The target is a helix-turn-helix domain-containing protein from Enterobacterales.

Target sequence: MLMSKAAYAKYCSVSRQTVYDWIAKGDVVMSGSKIDVEATERQRKGGDESGPEITTTDPQESRTLEMTWEEFWKAVQAGDNKTPPATNEEIQQCVRLAAGELNWSVEFLEDEGIYLDDGDAEHYVVRYDLKTNAGVAIGLIRQELRYSASLCPDDMAEWSQEGLNALAEWA

Starting minibinder sequence: SSEEERRRYFREFREFLRRKGYLEEILRAPAEDYGKYAPVFQEFLRENLPDFELVELENGNLYFLRRRR

Computed backbone of the complex, before any changes:
């Protein structure tokens, strides 16, 4: 019913920036800081051109997990394997997969720094080496996931097994 | 921000740390030392990137944040 902007971006398979652009154009019905999905869909039914990507059928990753936000967050917390990535390429891919679950943008700065754009803010994780910075970056994504799940725990979403694995805690 | 800007901010920060003598120490610091470096990070932001905020996570990790305009 009500979704955070991050949850709505995931629901529509778009970036948070795309959702913000829609909000700025008046294409989304807000209820406070959250999006009224039903009202937004009613508004779009009348016009029917405002949100073709909301009804997109194939987000690509065919090995999807259909879970509520709360179920997915609990699965991430349960993290039943602790096999951390070993190479820089594996570490970077882990960050990309984790960020991809929330449609965040990722860039690696000189192979060590990590830039994240969540649609609201740019995050520059630049203090440490790649492995440590990746842990910080994944922590930021997990923090947003936890927050978004608290706002819309019962909403269904499509997730990826690879994103779940990337978000699960490693040591 | 552009890709070139993002790389420039990274380089400028690392060079700042190098000039201050902190770079090698910070790169090798264990996680439990997170709060030790907050003043150095704040100094960099105050002098070079006033639009950025220093953010501390629950575990004490630090990063730079800039909200969209």
């Amino acid at each position: 019913m009500l979704m955070s902007k991050a949850a709505y971006a995931k629901y529509c398979s778009v970036s948070r920036q795309t959702v913000y652009d829609w909000i700025a154009k008046g294409d989304v019905v807000m209820s406070g800081s959250k999006i009224d999905v039903e009202a937004t869909e009613r508004q779009r039914k009348g016009g029917d051109e405002s949100g073709p990507e909301i009804t997109t059928t194939d987000p690509q990753e065919s090995r999807t997990l259909e879970m509520t936000w709360e179920e997915f967050w609990k699965a991430v917390q349960a993290g039943d394997n602790k096999t951390p990535p070993a190479t820089n390429e594996e570490i970077q891919q882990c960050v990309r997969l984790a960020a991809g679950e929330l449609n965040w943008s990722v860039e690696f700065l000189e192979d060590e720094g990590i830039y994240l754009d969540d649609g609201d803010a740019e995050h520059y994780v630049v203090r440490y080496d790649l492995k440590t910075n990746a842990g910080v970056a994944i922590g930021l994504i997990r923090q947003e996931l936890r927050y978004s799940a608290s706002l819309c725990p019962d909403d269904m979403a499509e997730w990826s097994q690879e994103g779940l694995n990337a978000l699960a805690e490693w040591a | 921000s552009s890709e070139e800007e993002r790389r420039r901010y990274f380089r400028e920060f690392r060079e700042f740390l190098r000039r201050k003598g902190y770079l090698e120490e910070i790169l090798r610091a264990p996680a439990e030392d997170y709060g030790k470096y907050a003043p150095v990070f704040q100094e960099f932001l105050r002098e070079n990137l006033p639009d950025f905020e220093l953010v501390e996570l629950e575990n004490g990790n630090l990063y730079f944040l800039r909200r969209r305009r």

Every structure and outcome here is a computed prediction, not a laboratory measurement.

Problem: Would a binder with S1R, R6Y and F10Y bind less well than the reference (the best design so far, initially the starting one)?

Solution: Yes, it is predicted to bind far less well. In the reference, binder S1 hydrogen-bonds to target E122. On the binder's first helix, R6 forms a salt bridge with target E107, and F10 rests against target L109, E110, G113 and V126. The variant cannot be placed reliably; losing the bridge and adding a hydroxyl to a largely nonpolar contact may both hurt.

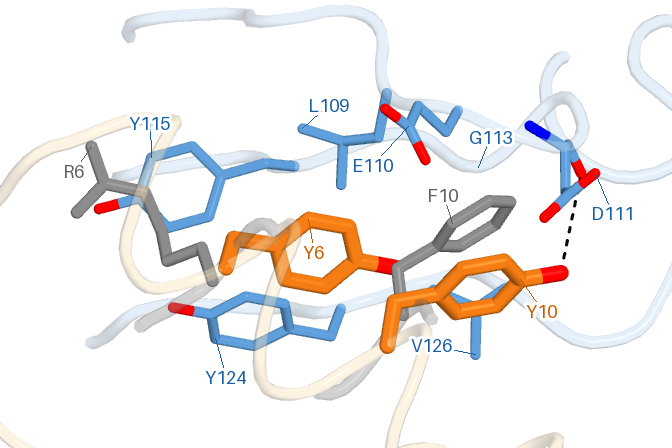
F10Y and R6Y near target L109, Y115, Y124 and V126, with old side chains gray, new ones orange and target residues blue. Each close-up shows one of several predicted models, with close polar atoms joined by dashes; some don't hold up in repeat predictions, and the text doesn't count them.

Problem: What are R7K and R14N, both in the first helix, likely to do to binding?

Solution: They likely diminish it greatly. Binder R14 pairs with target E112 and hydrogen-bonds to the backbone of target V126 and Y128, whereas the shorter, neutral asparagine only grazes the target. Binder K7 gains contact with target E110, but binder F10 leaves target L109 and G113. Reach and charge at position 14 may both matter.

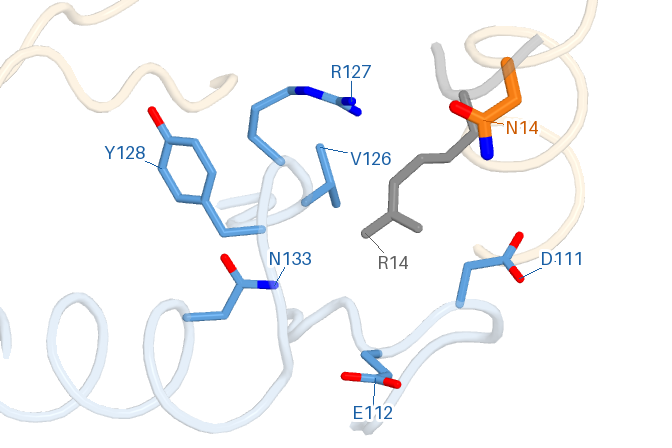
R14N near target D111, E112, V126, R127 and Y128.

Problem: A basic question: what do S1Q, L65V and R68K do to affinity?

Solution: They reduce predicted affinity. Binder Q1 loses the hydrogen bond to target E122, and V65, on the binder's second strand, hardly reaches target A121 and H123, which leucine covers. In the binder's tail, K68 retains the salt bridge to target D117 and the backbone bond to target D120 but loses target Q17. Any of these losses could contribute.

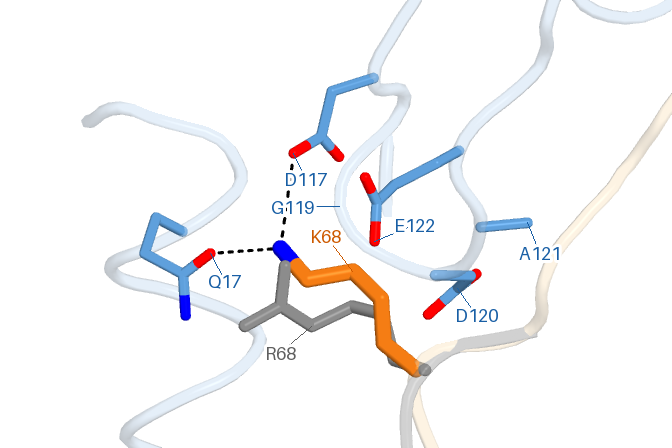
R68K near target Q17, D117 and D120.

Problem: Is it true that S1I, R6W and L65Y would leave binding unaffected?

Solution: No, predicted binding drops sharply, and no dependable arrangement of the complex emerges. Isoleucine lacks the hydroxyl that binder S1 offers target E122, and tryptophan cannot form a salt bridge with target E107. Tyrosine may also be too bulky beside target A121 and H123.

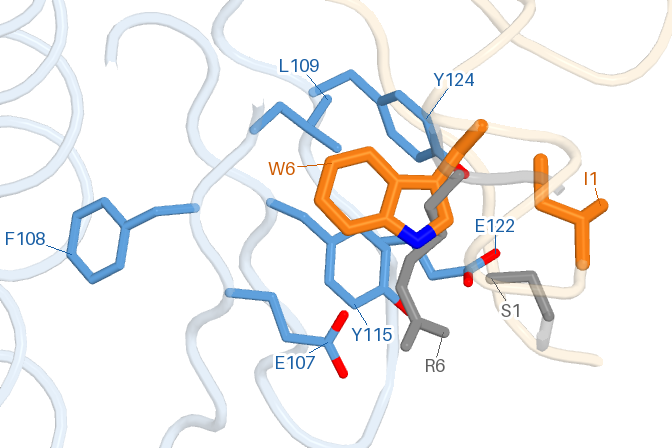
R6W and S1I near target E107, Y115, E122 and Y124.

Problem: Compare the design carrying L27H, L65P and R68G with the reference: which binds more tightly?

Solution: The reference does, by a wide predicted margin. Its L27, in the second helix, touches target Y128, while L65 and R68 lie along the stretch that pairs with the target's backbone. The variant's placement is uncertain, but proline could distort that strand, glycine forfeits the bridge to target D117, and histidine makes a nonpolar contact more polar.

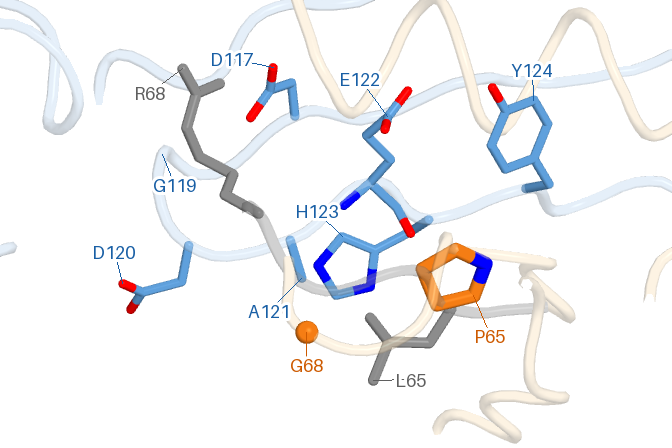
R68G and L65P, overlaid on the reference pose, near target D117, D120, A121 and H123.

Problem: Do R6L, F41E and L65N affect how the binder binds?

Solution: They seem to: modelled binding weakens greatly, with no trustworthy docking position. Leucine cannot preserve binder R6's bridge to target E107. Polar side chains also replace binder F41, which meets target R127 from the third helix, and binder L65, which covers target A121 and H123. Both charge pairing and packing plausibly suffer.

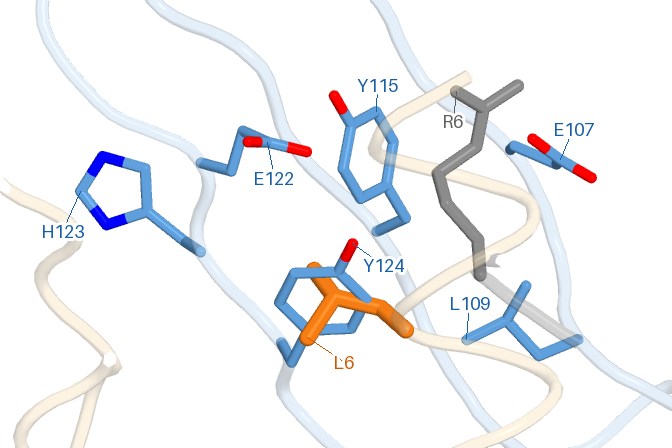
R6L, overlaid on the reference pose, near target E107, Y115 and Y124.

Problem: Would the design with E3R, Y9F and L45I bind less well than the reference?

Solution: No, it is predicted to bind better, and it becomes the reference with all three replacements. Binder E3, in the first helix, puts a negative charge beside target E107; arginine turns that repulsion into a salt bridge. Binder F9 keeps tyrosine's contact with target Y124, and position 45, in the third helix, has no lasting target contact either way. Binder R14 also switches from target E112 to D111. The charge reversal is an appealing explanation, but it is not tested alone.

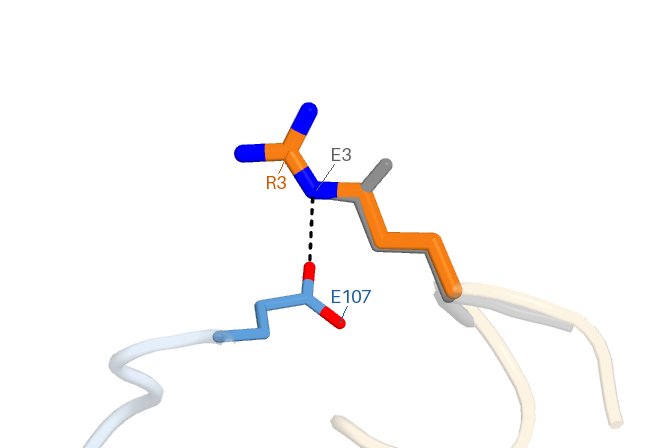
E3R beside target E107.

Problem: What are R6M, F10I and R68Q likely to do to binding?

Solution: They likely diminish it severely. Neutral side chains cannot form the salt bridges from binder R6 to target E107 and from binder R68 to target D117. Isoleucine also offers less surface than binder F10, whose ring spans target L109, G113 and Y124 through V126. With no reliable model of the complex, these causes remain conjecture.

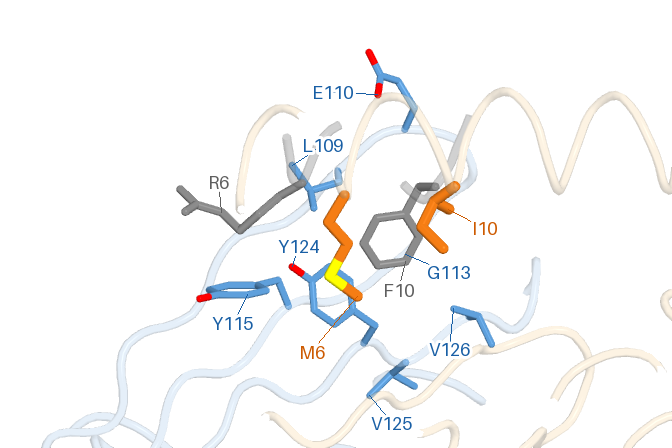
F10I and R6M, overlaid on the reference pose, near target L109, Y115, Y124 and V126.

Problem: Put simply, what do F10V and F64S do to affinity?

Solution: They greatly reduce computed affinity. Binder V10 still touches target Y124 and V126 but no longer reaches L109 or G113. On the second strand, binder S64 hydrogen-bonds to target H123, giving up phenylalanine's contact with target V126. The binder shifts, and its backbone bond to target Y124 passes from position 64 to Y63. The two rings together probably help seat it.

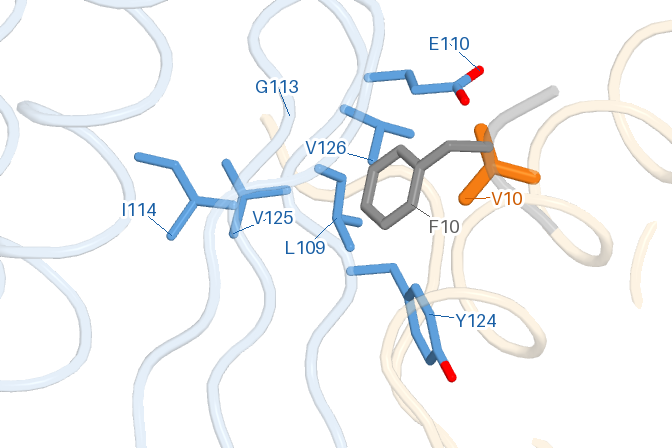
F10V near target L109, G113, Y124 and V126.

Problem: Is it true that R6F, Y63V and R66K would leave binding unchanged?

Solution: No, binding is expected to drop. Binder F6 packs broadly, including against target L109, Y115 and Y124, but sacrifices the bridge to target E107. On the second strand, binder V63 loses target V125, while binder K66 keeps the backbone bond to target E122 without arginine's salt bridge there or its hydrogen bond to target Y124. Added nonpolar contact apparently fails to repay these losses.

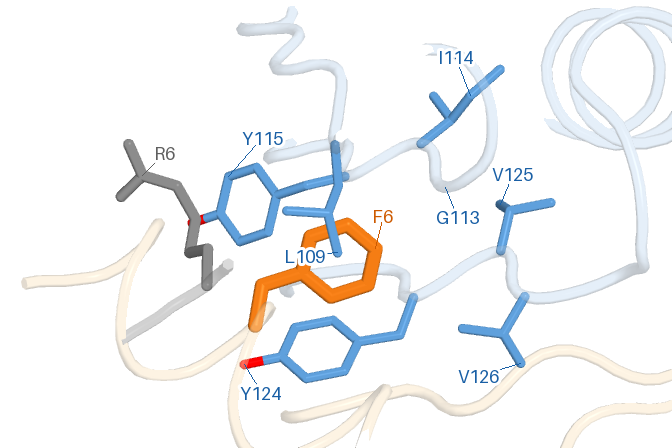
R6F near target L109, Y115, Y124 and V126.

Problem: Compare the R6E, L57Y and Y63A design with the reference: which binds more tightly?

Solution: The reference is predicted to bind far more tightly, and the variant finds no convincing position. Glutamate at binder position 6 would probably repel target E107. Alanine removes the ring that covers target H123, V125 and L140. Binder L57, on the first strand, only brushes target V136, L140 and Q143, so tyrosine's effect there is unclear.

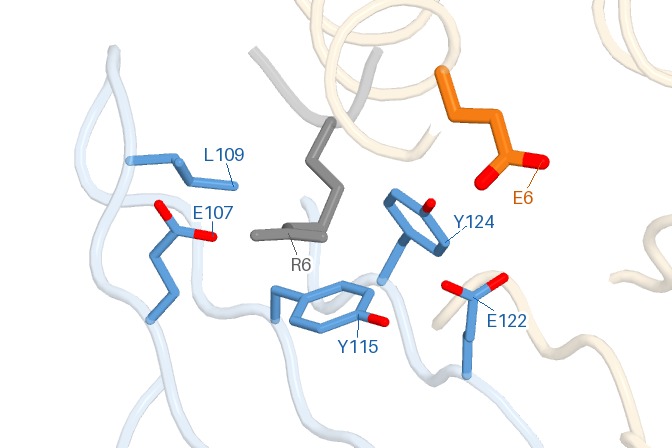
R6E, overlaid on the reference pose, near target E107, Y115 and Y124.

Problem: Do R18E and I26V affect binding?

Solution: They seem to: predicted binding improves, and both replacements join the reference. In the second helix, binder V26 settles against target Y128, which isoleucine only skims, while binder R14 loses contact with that ring. Position 18, in the first helix, has no consistent target contact before or after. The smaller valine may fit better, though an indirect effect of the charge reversal is also possible.

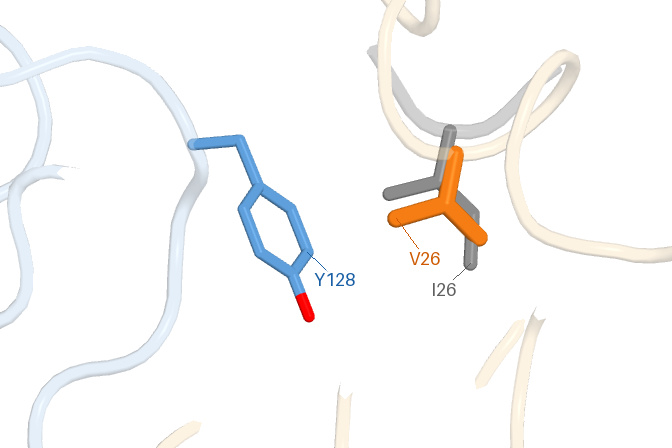
I26V beside target Y128.

Problem: Would the design with P30Y and R68K bind less well than the reference?

Solution: Yes, far less well in the prediction. The replaced residues' contacts do not explain it: binder loop position 30 still only grazes target R127, and binder K68 keeps the bonds to target D117 and D120. However, binder F13, L17 and V26 all lose target Y128. Removing a rigid proline may alter the loop that positions the helices.

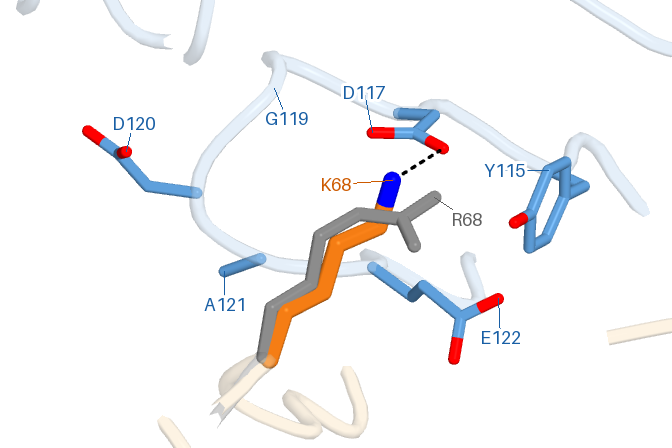
R68K near target D117 and D120.

Problem: What are F13V and R68K likely to do to binding?

Solution: They likely diminish it greatly. Binder F13, in the first helix, lies against target V126 and Y128, whereas valine scarcely reaches V126. Binder L17 and V26 also lose target Y128, and binder F41 loses target V126. Since binder K68 preserves arginine's contacts, weakened nonpolar packing is a plausible cause, although neither replacement is isolated.

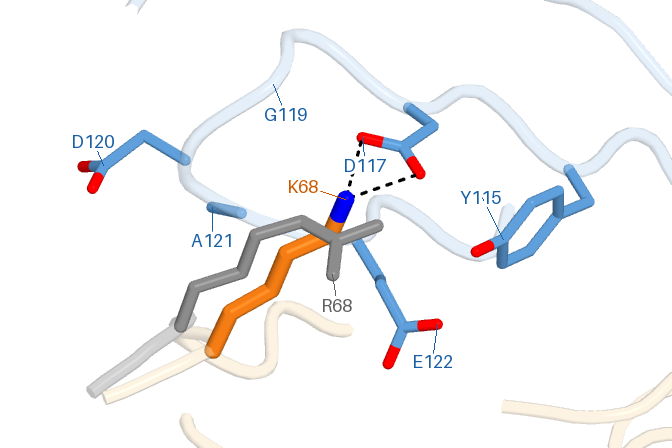
R68K with target D117, D120 and their neighbors.

Problem: Another basic question: what do F10L and R14H do to affinity?

Solution: They reduce modelled affinity sharply. Binder L10 keeps target L109 and V126 and adds E110, but loses G113 and Y124. Binder H14, mostly uncharged at neutral pH, touches target D111 without a salt bridge. Binder F13, L17 and V26 again leave target Y128. Merely staying nonpolar at position 10 and polar at 14 appears insufficient.

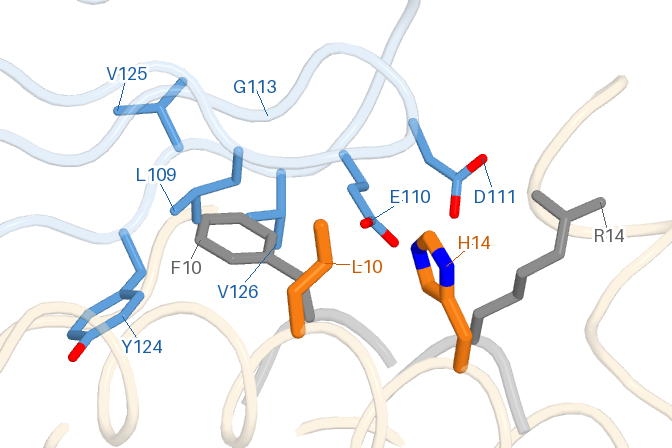
F10L and R14H near target L109, D111, Y124 and V126.

Problem: Is it true that R3M and A29Y would leave binding unaffected?

Solution: No, predicted binding drops. Binder M3 lies against target E107 and L109 but cannot form a salt bridge, consistent with positive charge being useful here. Binder loop position 29 keeps its hydrogen bond to target R127, which uses the binder's backbone. Binder F13, L17 and V26 also lose target Y128, so charge may be only part of the cause.

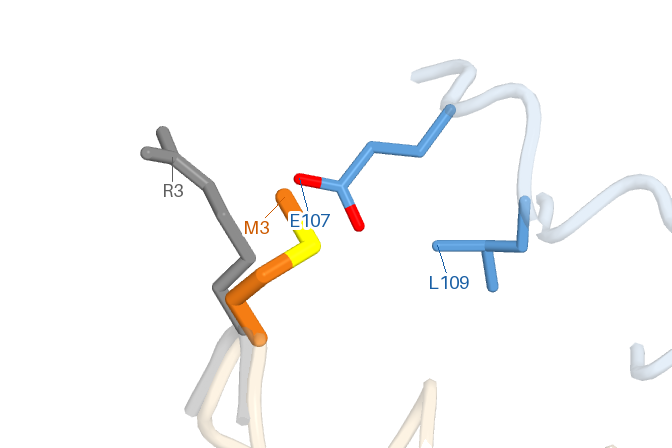
R3M near target E107 and L109.

Problem: Compare the F13V, V55A and R68K design with the reference: which binds more tightly?

Solution: The reference is expected to. Binder V13 touches target V126 but loses Y128, as do binder L17 and V26, while binder K68 keeps arginine's contacts. Lost packing again seems relevant. The setback is smaller than with F13V and R68K alone, yet binder position 55, on the first strand, has no stable target contact to explain that difference.

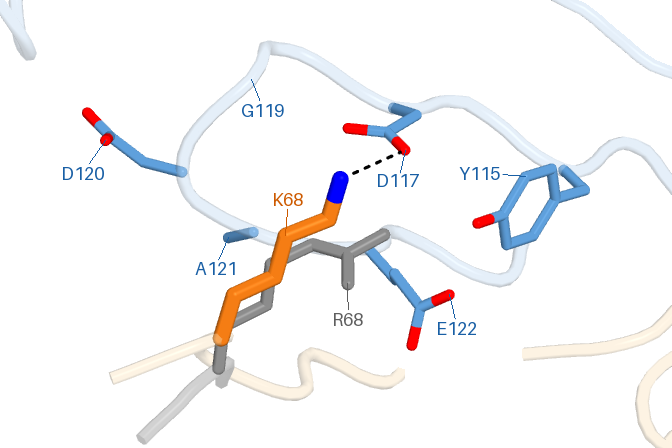
R68K near target Y115, D117, D120 and E122.

The best design overall carries E3R, Y9F, R18E, I26V and L45I. It is predicted to bind far better than the starting design, with a confidently modelled interface.

Final sequence: SSREERRRFFREFREFLERKGYLEEVLRAPAEDYGKYAPVFQEFIRENLPDFELVELENGNLYFLRRRR

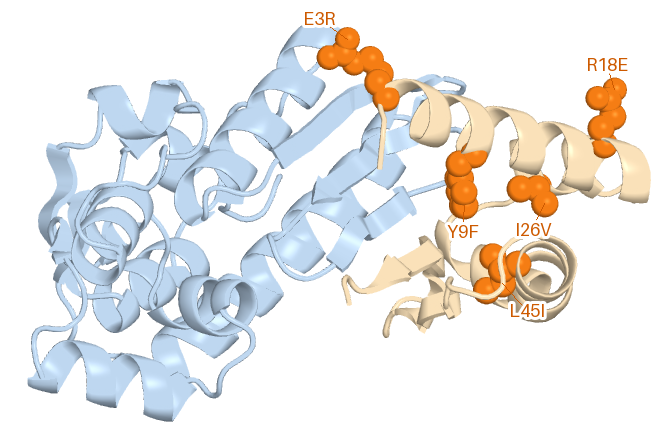
The final complex, with the target pale blue, the binder pale orange and side chains that differ from the start as orange spheres.

The predictions favor long, positive side chains facing this target's acidic residues: binder R3 and R6 at target E107, binder R14 at target D111, binder R66 at target E122, and binder R68 at target D117. They also favor an intact strand and tail, with binder positions 64, 66 and 68 bonding to the backbone of target Y124, E122 and D120, and binder Y63 and L65 covering target H123.

For nonpolar packing, they favor aromatic rings at binder positions 10, 13, 41 and 64 around target V126, with binder F13, L17, V26 and L27 gathered against target Y128. They argue against shrinking those rings, removing or reversing the positive charges, putting proline in the strand, or loosening the contacts around target Y128. Because every design combines replacements, these patterns are better supported than any single-residue rule.